# Nanobody substitutions against an ASCH domain protein

The target is an ASCH domain-containing protein from Bacillales, possibly one domain of a longer chain. Its binding site spans helices, strands and loops, where exposed hydrophobic side chains lie among charged ones, many of them basic.

Target sequence: MIHKMGLFEIPFNSIKLGRKIVEVRLYDEKRRKLNIGDKIEFVQIPDKNDAVTVKVTGLRNYNTFKEMYEDISPSDLDTVGESVEEMVENTYKIYTPEKEKEWGTLAISVKLEA

Starting nanobody sequence: ELQLVESGGGLVQAGGSLTVSCAASGFTFSDYVMGWSRQAPGKERELVAAILRGGTANYADTVKGRFTISRDNAKNTLYLQMNSLKPEDTAMYYCAAYDGSTALDDSYKDDYWGQGTQVTVSG

Backbone model:
Amino acid sequence: MIHKMGLFEIPFNSIKLGRKIVEVRLYDEKRRKLNIGDKIEFVQIPDKNDAVTVKVTGLRNYNTFKEMYEDISPSDLDTVGESVEEMVENTYKIYTPEKEKEWGTLAISVKLEA
Amino acid sequence: ELQLVESGGGLVQAGGSLTVSCAASGFTFSDYVMGWSRQAPGKERELVAAILRGGTANYADTVKGRFTISRDNAKNTLYLQMNSLKPEDTAMYYCAAYDGSTALDDSYKDDYWGQGTQVTVSG
């Protein structure tokens, strides 16, 4: 099964270059449909003129982004040098604590299709 | 109820400038990623700019360097400053609000669009 997800330029390029191997999302209804072995087509937004396909190699859910970032290596997220508090603050620029509480969070391990 | 009202569109000559704005009500504006999309006749709607809750902006290549998105969370208002306008920028411009779970996905996410404001670039 192939899932479609958007990424802004910086995280998009990080995945495309193989630096980021874990993508982070809310564990919403769409993300609950992911299975290990599925594919994700990441589309660069806003333009939607570039895409990269990855294979889902792991799925880990957490109650909060703080718990996730305490467990996952910053190198896998391409956030080396950021504290857990900084990573959470940056994540809250997209997601709210209320949605985090409602849905929980999902770490999606990915591998580029070579 | 979430409402978005665009304004400030009009007719402008190529090379000119225009600012469109979007007044938001019925929700906590500061909680949303906001964006501007446009649709020209006979074309698909395209996202041209998005702005995160903290103010980080992202632009389509076709408008990068010419357009500036901004937000005033105290006034619940989203802006798009358009400079160096081209006839190709002619479109209906729509304000959109994206919640955090579905922000930037194309399957469920344009739940709230205004009626749009027309920008027409002549010349």
């Amino acid at each position: 099964m192939i899932h479609k997800m958007g990424l802004f330029e910086i995280p998009f390029n990080s995945i495309k270059l193989g630096r980021k191997i874990v993508e982070v999302r809310l564990y919403d209804e769409k993300r609950r449909k992911l299975n290990i072995g599925d594919k994700i087509e990441f589309v660069q937004i806003p333009d939607k003129n570039d895409a990269v396909t990855v294979k889902v190699t792991g799925l880990r859910n957490y109650n909060t982004f703080k718990e996730m970032y305490e467990d996952i290596s910053p190198s896998d997220l391409d956030t080396v040098g950021e504290s857990v508090e900084e990573m959470v603050e940056n994540t809250y620029k997209i997601y709210t604590p209320e949605k985090e509480k409602e849905w929980g969070t999902l770490a999606i391990s990915v591998k580029l299709e070579a | 109820e979430l409402q978005l009202v665009e304004s400030g569109g009009g007719l402008v000559q190529a090379g000119g400038s225009l600012t469109v704005s979007c007044a938001a009500s019925g929700f906590t504006f500061s909680d949303y990623v906001m964006g501007w999309s446009r649709q020209a006749p006979g074309k698909e709607r395209e996202l041209v700019a998005a702005i995160l809750r903290g103010g980080t902006a992202n632009y389509a290549d076709t408008v990068k360097g010419r357009f500036t998105i901004s937000r005033d969370n105290a006034k619940n208002t989203l802006y798009l400053q358009m400079n160096s306008l081209k006839p190709e920028d002619t479109a209906m411009y729509y304000c959109a609000a994206y919640d955090g779970s579905t922000a930037l996905d194309d399957s469920y996410k344009d739940d709230y669009w205004g009626q749009g404001t027309q920008v027409t670039v002549s010349g």

All structures and effects described here are computed, and none has been confirmed by experiment. Each mutant is built on and compared with the template, the best binder up to that point. Residues are numbered sequentially along each chain, without antibody conventions.

## Leucine 52 to glutamate, asparagine 58 to tryptophan, glycine 100 to tryptophan

In the binder's CDR2, Leu52 rests on target Phe8 and Ile94, and Asn58 on target Phe8 and Pro46. Gly100 in CDR3 grazes target Leu26, Ile94 and Tyr95. What do a glutamate and two tryptophans do here?

Predicted affinity decreases sharply, and no reliable complex emerges. A buried charge or crowding could be responsible, but the effects cannot be separated.

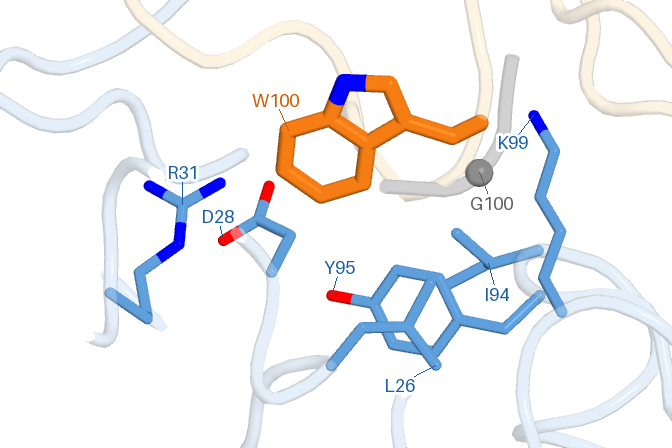
Glycine 100 to tryptophan, with the old residue gray, the new one orange, and target residues including Leu26, Ile94 and Tyr95 blue. The close-ups each come from a single predicted structure, whose polar contacts are dashed; only those that persist from model to model count as bonds in the text.

## Glycine 100 to leucine

Binder Gly100 only brushes target Leu26, Ile94 and Tyr95. How does leucine fare beside this hydrophobic group?

It is predicted to impair binding. The binder's placement becomes uncertain, perhaps because the loop needs glycine's small size or flexibility.

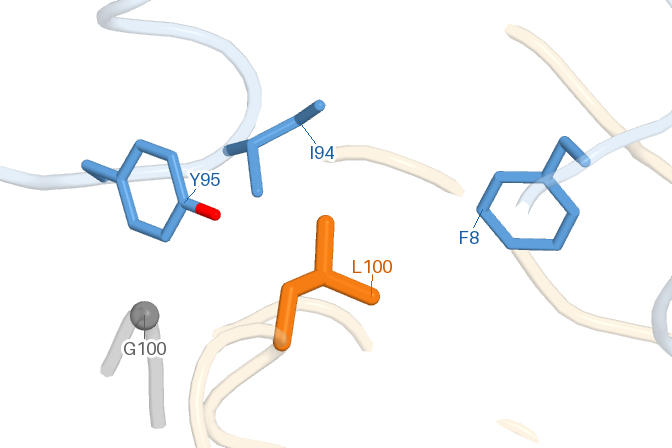
Glycine 100 to leucine, overlaid on the template's pose near target Phe8, Ile94 and Tyr95.

## Asparagine 58 to phenylalanine

Asn58 in CDR2 lies against target Phe8 and Pro46. What follows when an aromatic ring replaces its amide?

Predicted affinity is essentially unchanged, so the template keeps asparagine. Phenylalanine meets the same target residues and apparently adds little.

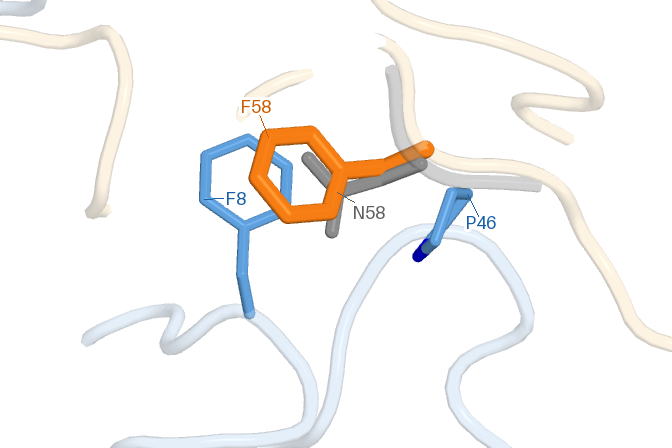
Asparagine 58 to phenylalanine beside target Phe8 and Pro46.

## Arginine 53 to lysine

Arg53 in CDR2 hydrogen bonds to the backbone of target Tyr92 and Tyr95. It also leans on target Lys93 and Thr96, and its main chain bonds to that of Lys93. Can lysine stand in?

The substitution is predicted to impair binding and yields no dependable pose. Since the charge is preserved, arginine's reach and hydrogen-bonding geometry probably matter.

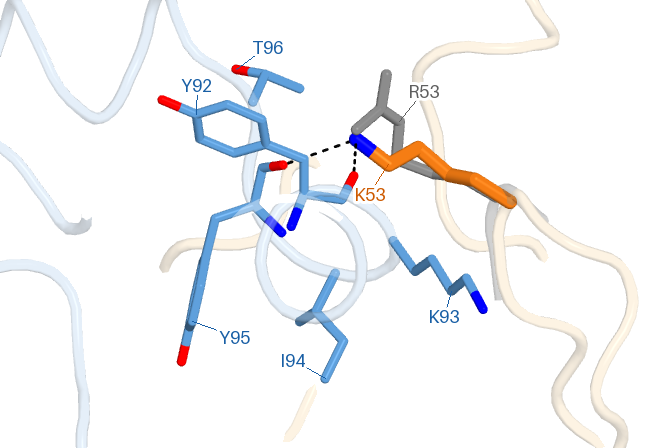
Arginine 53 to lysine beside target Tyr92 through Thr96.

## Arginine 53 to serine, aspartate 99 to serine, aspartate 106 to phenylalanine

Binder Arg53 holds the target backbone, while Asp99 and Asp106 in CDR3 form salt bridges with target Lys99 and Lys48, respectively. What if all three become neutral?

A large decrease in predicted affinity follows, with no credible pose. Lost polar bonds are a plausible cause, though no single substitution can be blamed.

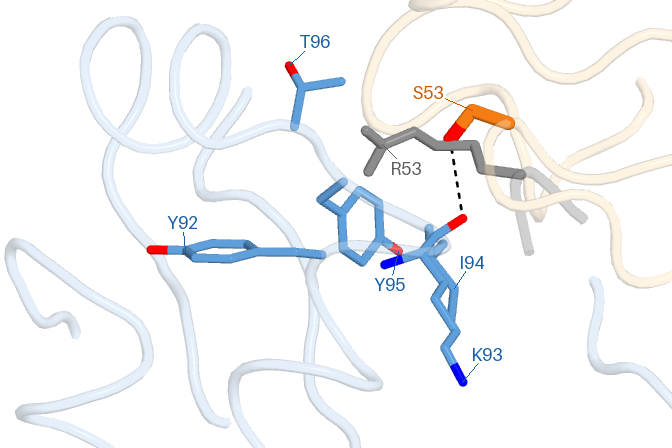
Arginine 53 to serine beside target Tyr92 through Thr96.

## Aspartate 99 to arginine

The binder's Asp99 lies against the target's Lys99 in a salt bridge. What does reversing the binder's charge do?

Predicted affinity decreases. The new contacts are uncertain, but arginine would be expected to turn attraction to that lysine into repulsion.

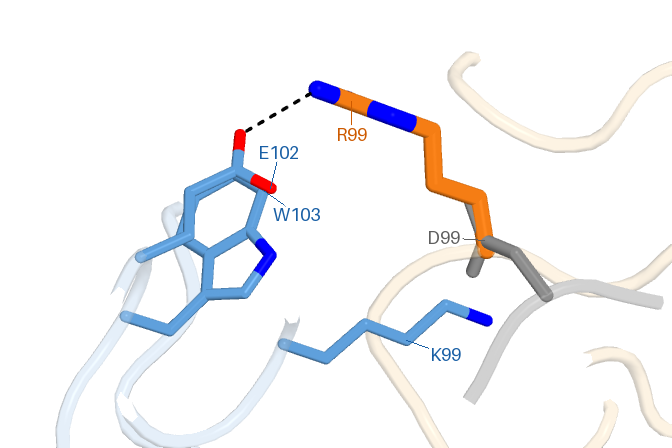
Aspartate 99 to arginine near target Lys99, Glu102 and Trp103.

## Leucine 52 to glutamine

Leu52 in CDR2 contacts target Phe8 and Ile94. How does glutamine, similar in size but polar, compare?

Glutamine is predicted to impair binding, leaving the complex poorly defined. An amide probably pays for shedding water without finding a polar partner on this hydrophobic patch.

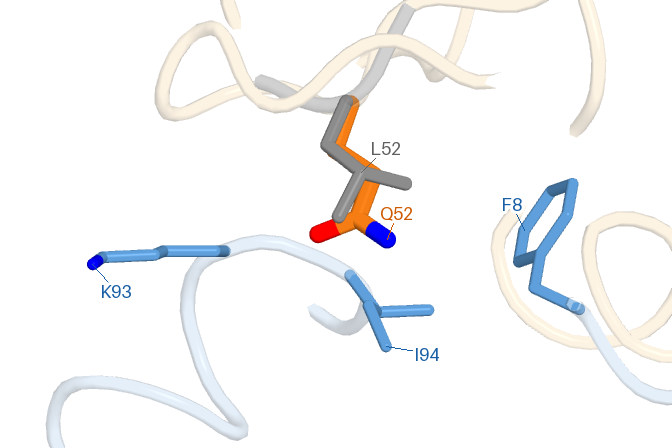
Leucine 52 to glutamine near target Phe8, Lys93 and Ile94.

## Valine 33 to isoleucine, aspartate 106 to tyrosine, aspartate 110 to glycine

Val33 in CDR1 just reaches target Lys93 and Ile94. In CDR3, Asp106 pairs with target Lys48, and Asp110 has no lasting target contact. What comes of lengthening the valine and replacing both acids?

Predicted affinity increases, and this mutant becomes the template. Binder Ile33 settles against target Ile94. Binder Tyr106 lies on target Lys4 and Val43 and makes a backbone hydrogen bond with target Lys48. Binder Gly110 remains unengaged, and Asn58 loses touch with target Pro46. Added packing may outweigh the lost salt bridge, but credit belongs to the set.

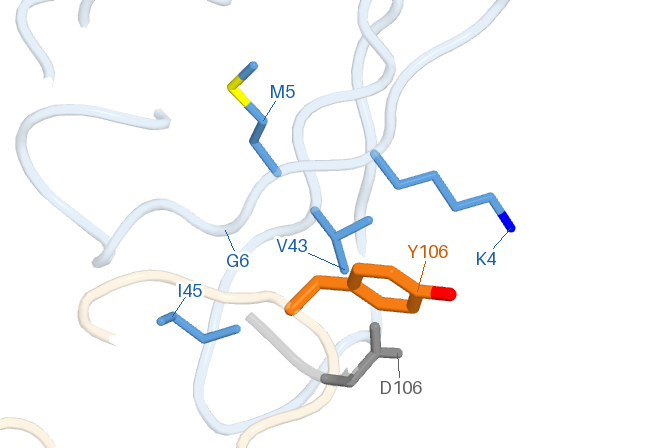
Aspartate 106 to tyrosine near target Lys4, Met5 and Val43, with the previous binder overlaid on the new pose.

## Arginine 53 to methionine, asparagine 58 to phenylalanine, aspartate 99 to tyrosine

In the new template, Arg53 still bonds to the target backbone, Asn58 touches target Phe8, and Asp99 pairs with target Lys99. How do three more hydrophobic side chains perform?

Together they are predicted to impair binding severely. No trustworthy pose remains, plausibly because methionine and tyrosine cannot reproduce the original hydrogen bonds and salt bridge.

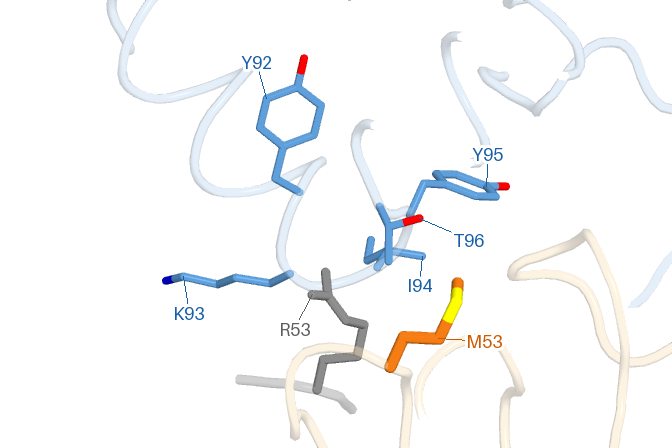
Arginine 53 to methionine beside target Tyr92 through Thr96.

## Arginine 53 to lysine on the updated template

Binder Arg53 retains its bonds to the backbone of target Tyr92, Lys93 and Tyr95, and its packing against Lys93 and Thr96. What does lysine do in this setting?

Again, predicted affinity decreases. Lysine bonds to target Tyr92 and Tyr95 and touches Lys93 and Ile94, while binder Gly100 gains a main-chain bond to target Ile94. However, the main-chain bond to target Lys93 and the Thr96 contact disappear, suggesting that arginine fits this segment more fully.

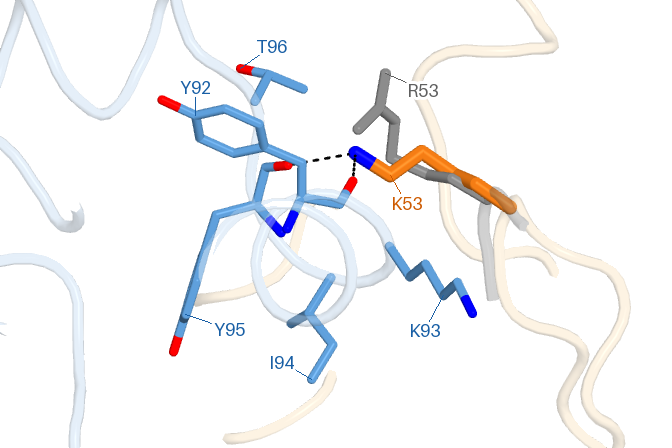
Arginine 53 to lysine on the updated template, beside target Tyr92 through Thr96.

## Threonine 28 to isoleucine, aspartate 31 to proline, leucine 52 to isoleucine

In CDR1, Thr28 makes no consistent contact and Asp31 rests on target Thr96. Leu52 in CDR2 now meets target Lys93 and Ile94. What is the effect of a proline and two isoleucines?

The combination is predicted to impair binding. In the binder, Ile28 stays unengaged, Pro31 only skims target Thr96, and Ile52 keeps target Lys93 but loses Ile94. Binder Arg53 also loses its bond to target Tyr95 and its contact with Thr96, so altered loop shapes may be disturbing a neighbor.

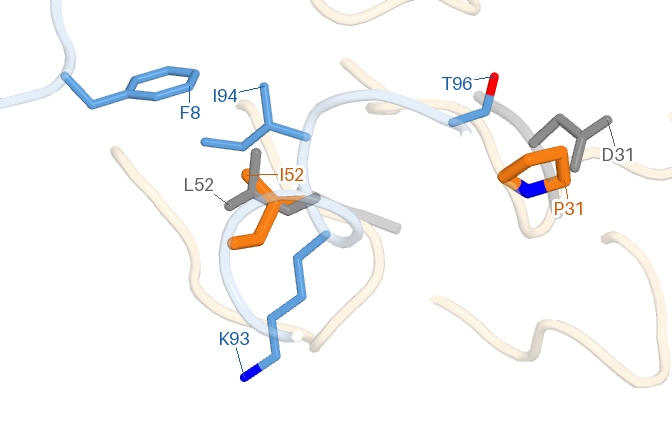
Leucine 52 to isoleucine and aspartate 31 to proline near target Phe8, Lys93, Ile94 and Thr96.

## Aspartate 105 to histidine

Asp105 in CDR3 forms a salt bridge with target Lys30. Can histidine take its place?

Predicted affinity decreases steeply, and the binder cannot be placed reliably. Mostly neutral histidine probably cannot satisfy the basic patch around target Lys30 and Arg31.

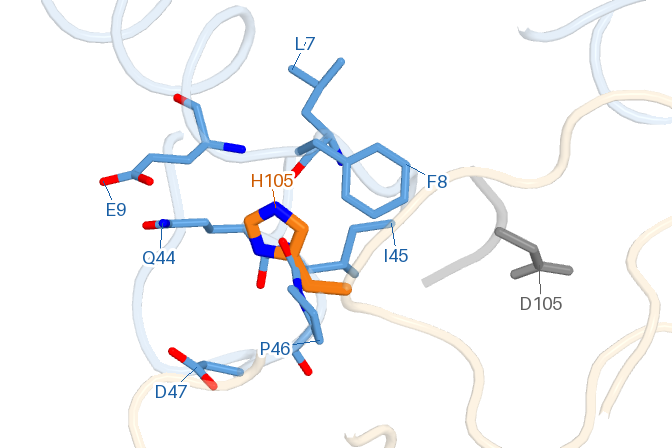
Aspartate 105 to histidine, overlaid on the template's pose, with target residues including Phe8, Glu9, Pro46 and Asp47.

## Asparagine 58 to phenylalanine on the updated template

Binder Asn58 now packs against target Phe8 alone. How does phenylalanine compare here?

This time it is predicted to impair binding. The ring still touches target Phe8, so the contacts do not explain the result. A substitution that is neutral on one template need not be neutral on another.

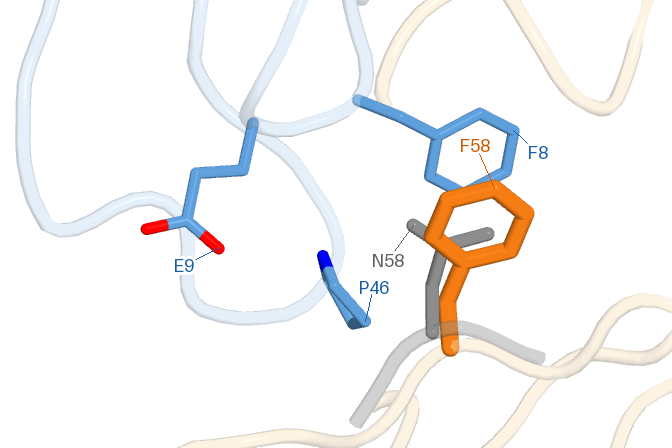
Asparagine 58 to phenylalanine near target Phe8, Glu9 and Pro46.

## Glycine 100 to tyrosine

Gly100 in CDR3 makes glancing contact with target Leu26 and Tyr95. What happens with tyrosine, a ring with a polar tip?

Predicted affinity decreases. Yet tyrosine lies against target Leu26, Asp28, Tyr95 and Lys99 and hydrogen bonds to target Trp103. Binder Asn58 and Leu104 also gain contact with target Pro46 and Tyr95, respectively. These gains do not explain the loss; as with leucine, a large side chain may strain the loop.

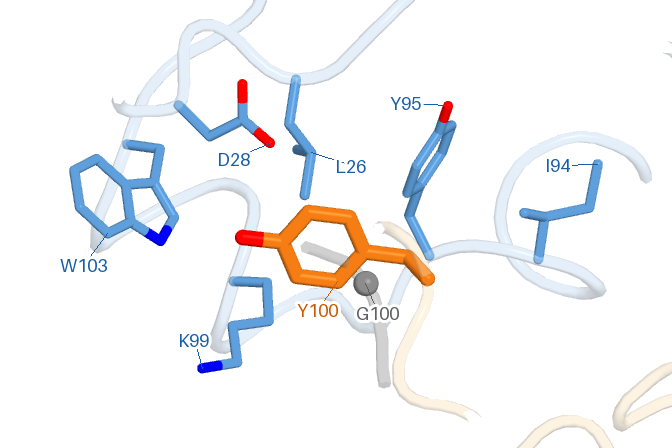
Glycine 100 to tyrosine among target Leu26, Asp28, Tyr95, Lys99 and Trp103.

## Glycine 54 to lysine

Gly54 in CDR2 scarcely reaches target Lys93. What results from placing one lysine near another?

The substitution is predicted to improve binding and joins the template. Binder Lys54 packs against target Lys93, and binder Tyr108 gains a hydrogen bond to the backbone of target Pro46. The lysines' hydrocarbon stems may touch while their charged tips stay apart.

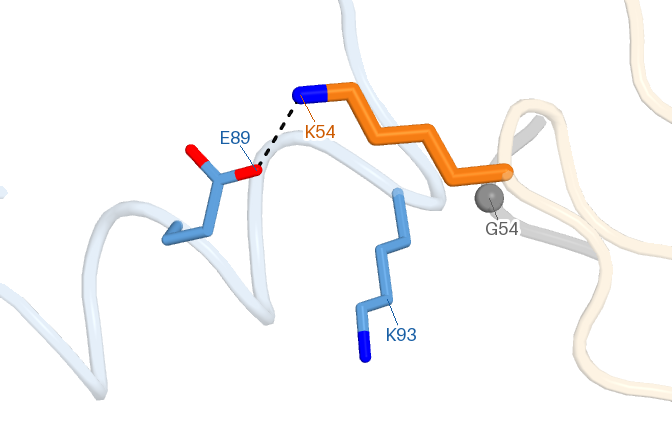
Glycine 54 to lysine near target Glu89 and Lys93.

## Aspartate 31 to serine, arginine 53 to phenylalanine, serine 101 to lysine

Binder Asp31 touches target Thr96, and binder Arg53 bonds to the adjoining target backbone. Ser101 in CDR3 lightly contacts target Asp28, Arg31 and Tyr95. How do serine, phenylalanine and lysine fare together?

Predicted affinity decreases greatly, with no convincing pose. Losing arginine's hydrogen bonds is a likely contributor, given the lysine mutants at that position, but the other substitutions may share responsibility.

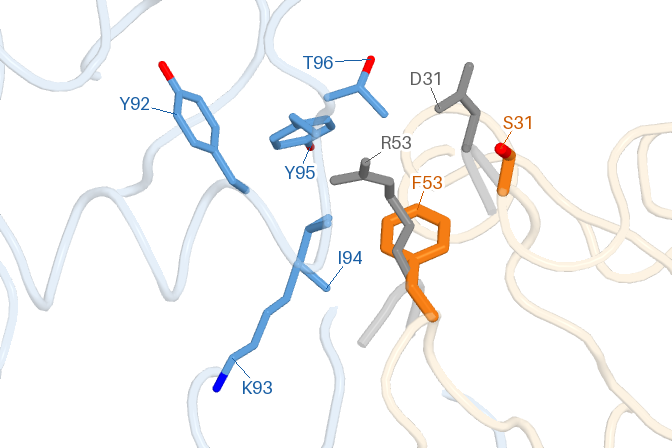
Arginine 53 to phenylalanine and aspartate 31 to serine beside target Tyr92 through Thr96.

## Alanine 103 to isoleucine

Ala103 in CDR3 grazes target Ile45. What does a larger hydrophobic side chain do?

Predicted affinity increases, and isoleucine is carried forward. It touches target Phe8 and Ile45 only lightly, while binder Leu52 regains contact with target Phe8. The benefit may be indirect, through better seating around that ring.

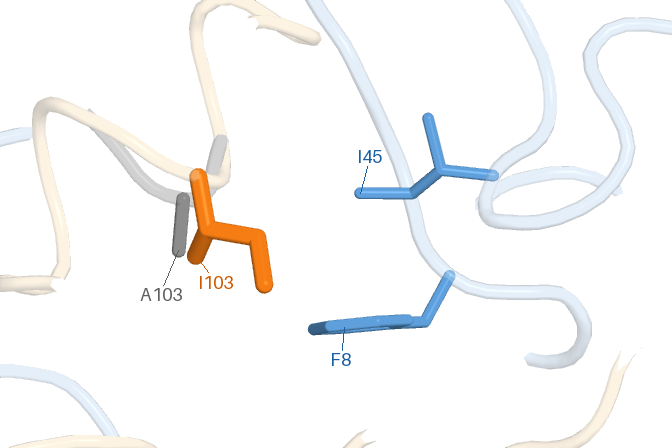
Alanine 103 to isoleucine near target Phe8 and Ile45.

## Tyrosine 108 to tryptophan

Tyr108 in CDR3 rests on target Lys48. Does a broader ring make a difference?

Predicted affinity holds about level, and the template keeps tyrosine. Tryptophan meets the same lysine, suggesting that either ring offers enough surface.

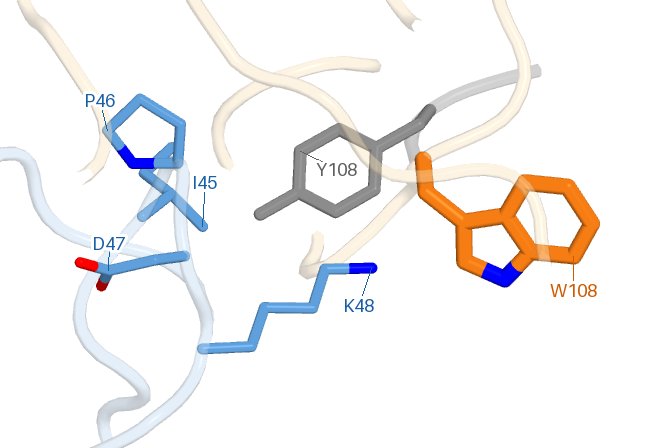
Tyrosine 108 to tryptophan beside target Ile45 through Lys48.

## The resulting design and what the target favors

The best design combines valine 33 to isoleucine, glycine 54 to lysine, alanine 103 to isoleucine, aspartate 106 to tyrosine and aspartate 110 to glycine. Its predicted affinity is far higher than that of the start, and its interface is modelled with confidence.

Final nanobody sequence: ELQLVESGGGLVQAGGSLTVSCAASGFTFSDYIMGWSRQAPGKERELVAAILRKGTANYADTVKGRFTISRDNAKNTLYLQMNSLKPEDTAMYYCAAYDGSTILDYSYKGDYWGQGTQVTVSG

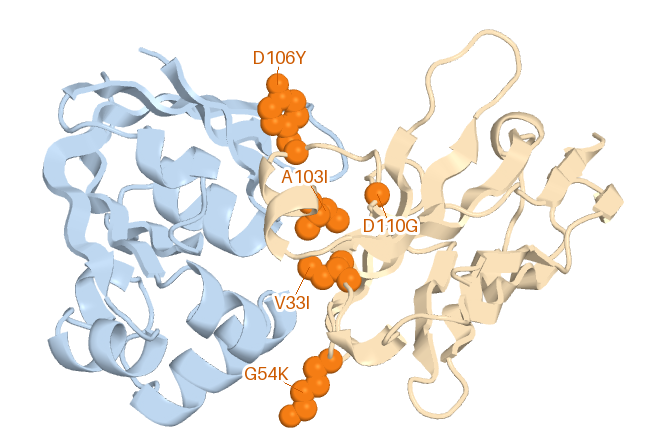
The final complex, with the target pale blue, the binder pale orange and side chains that differ from the start as orange spheres.

The predictions favor polar anchors: arginine at binder position 53 for the target backbone from Tyr92 to Tyr95, and aspartate at 105 for target Lys30 and Arg31. Binder Asp99 is also preferred to arginine, although its salt bridge is not among the final contacts.

Around target Phe8 and Ile94, they favor hydrophobic side chains, namely binder Leu52 and Ile103, with Lys54 alongside target Lys93. Binder Ile33 on target Ile94 and binder Tyr106 on target Lys4, Met5 and Lys48 are supported only as a set with Gly110. Binder position 108 accepts tyrosine or tryptophan.

The predictions argue against replacing either anchor, even arginine with lysine, and against a polar residue at binder position 52 or bulk at 100. Phenylalanine at 58 is neutral at best.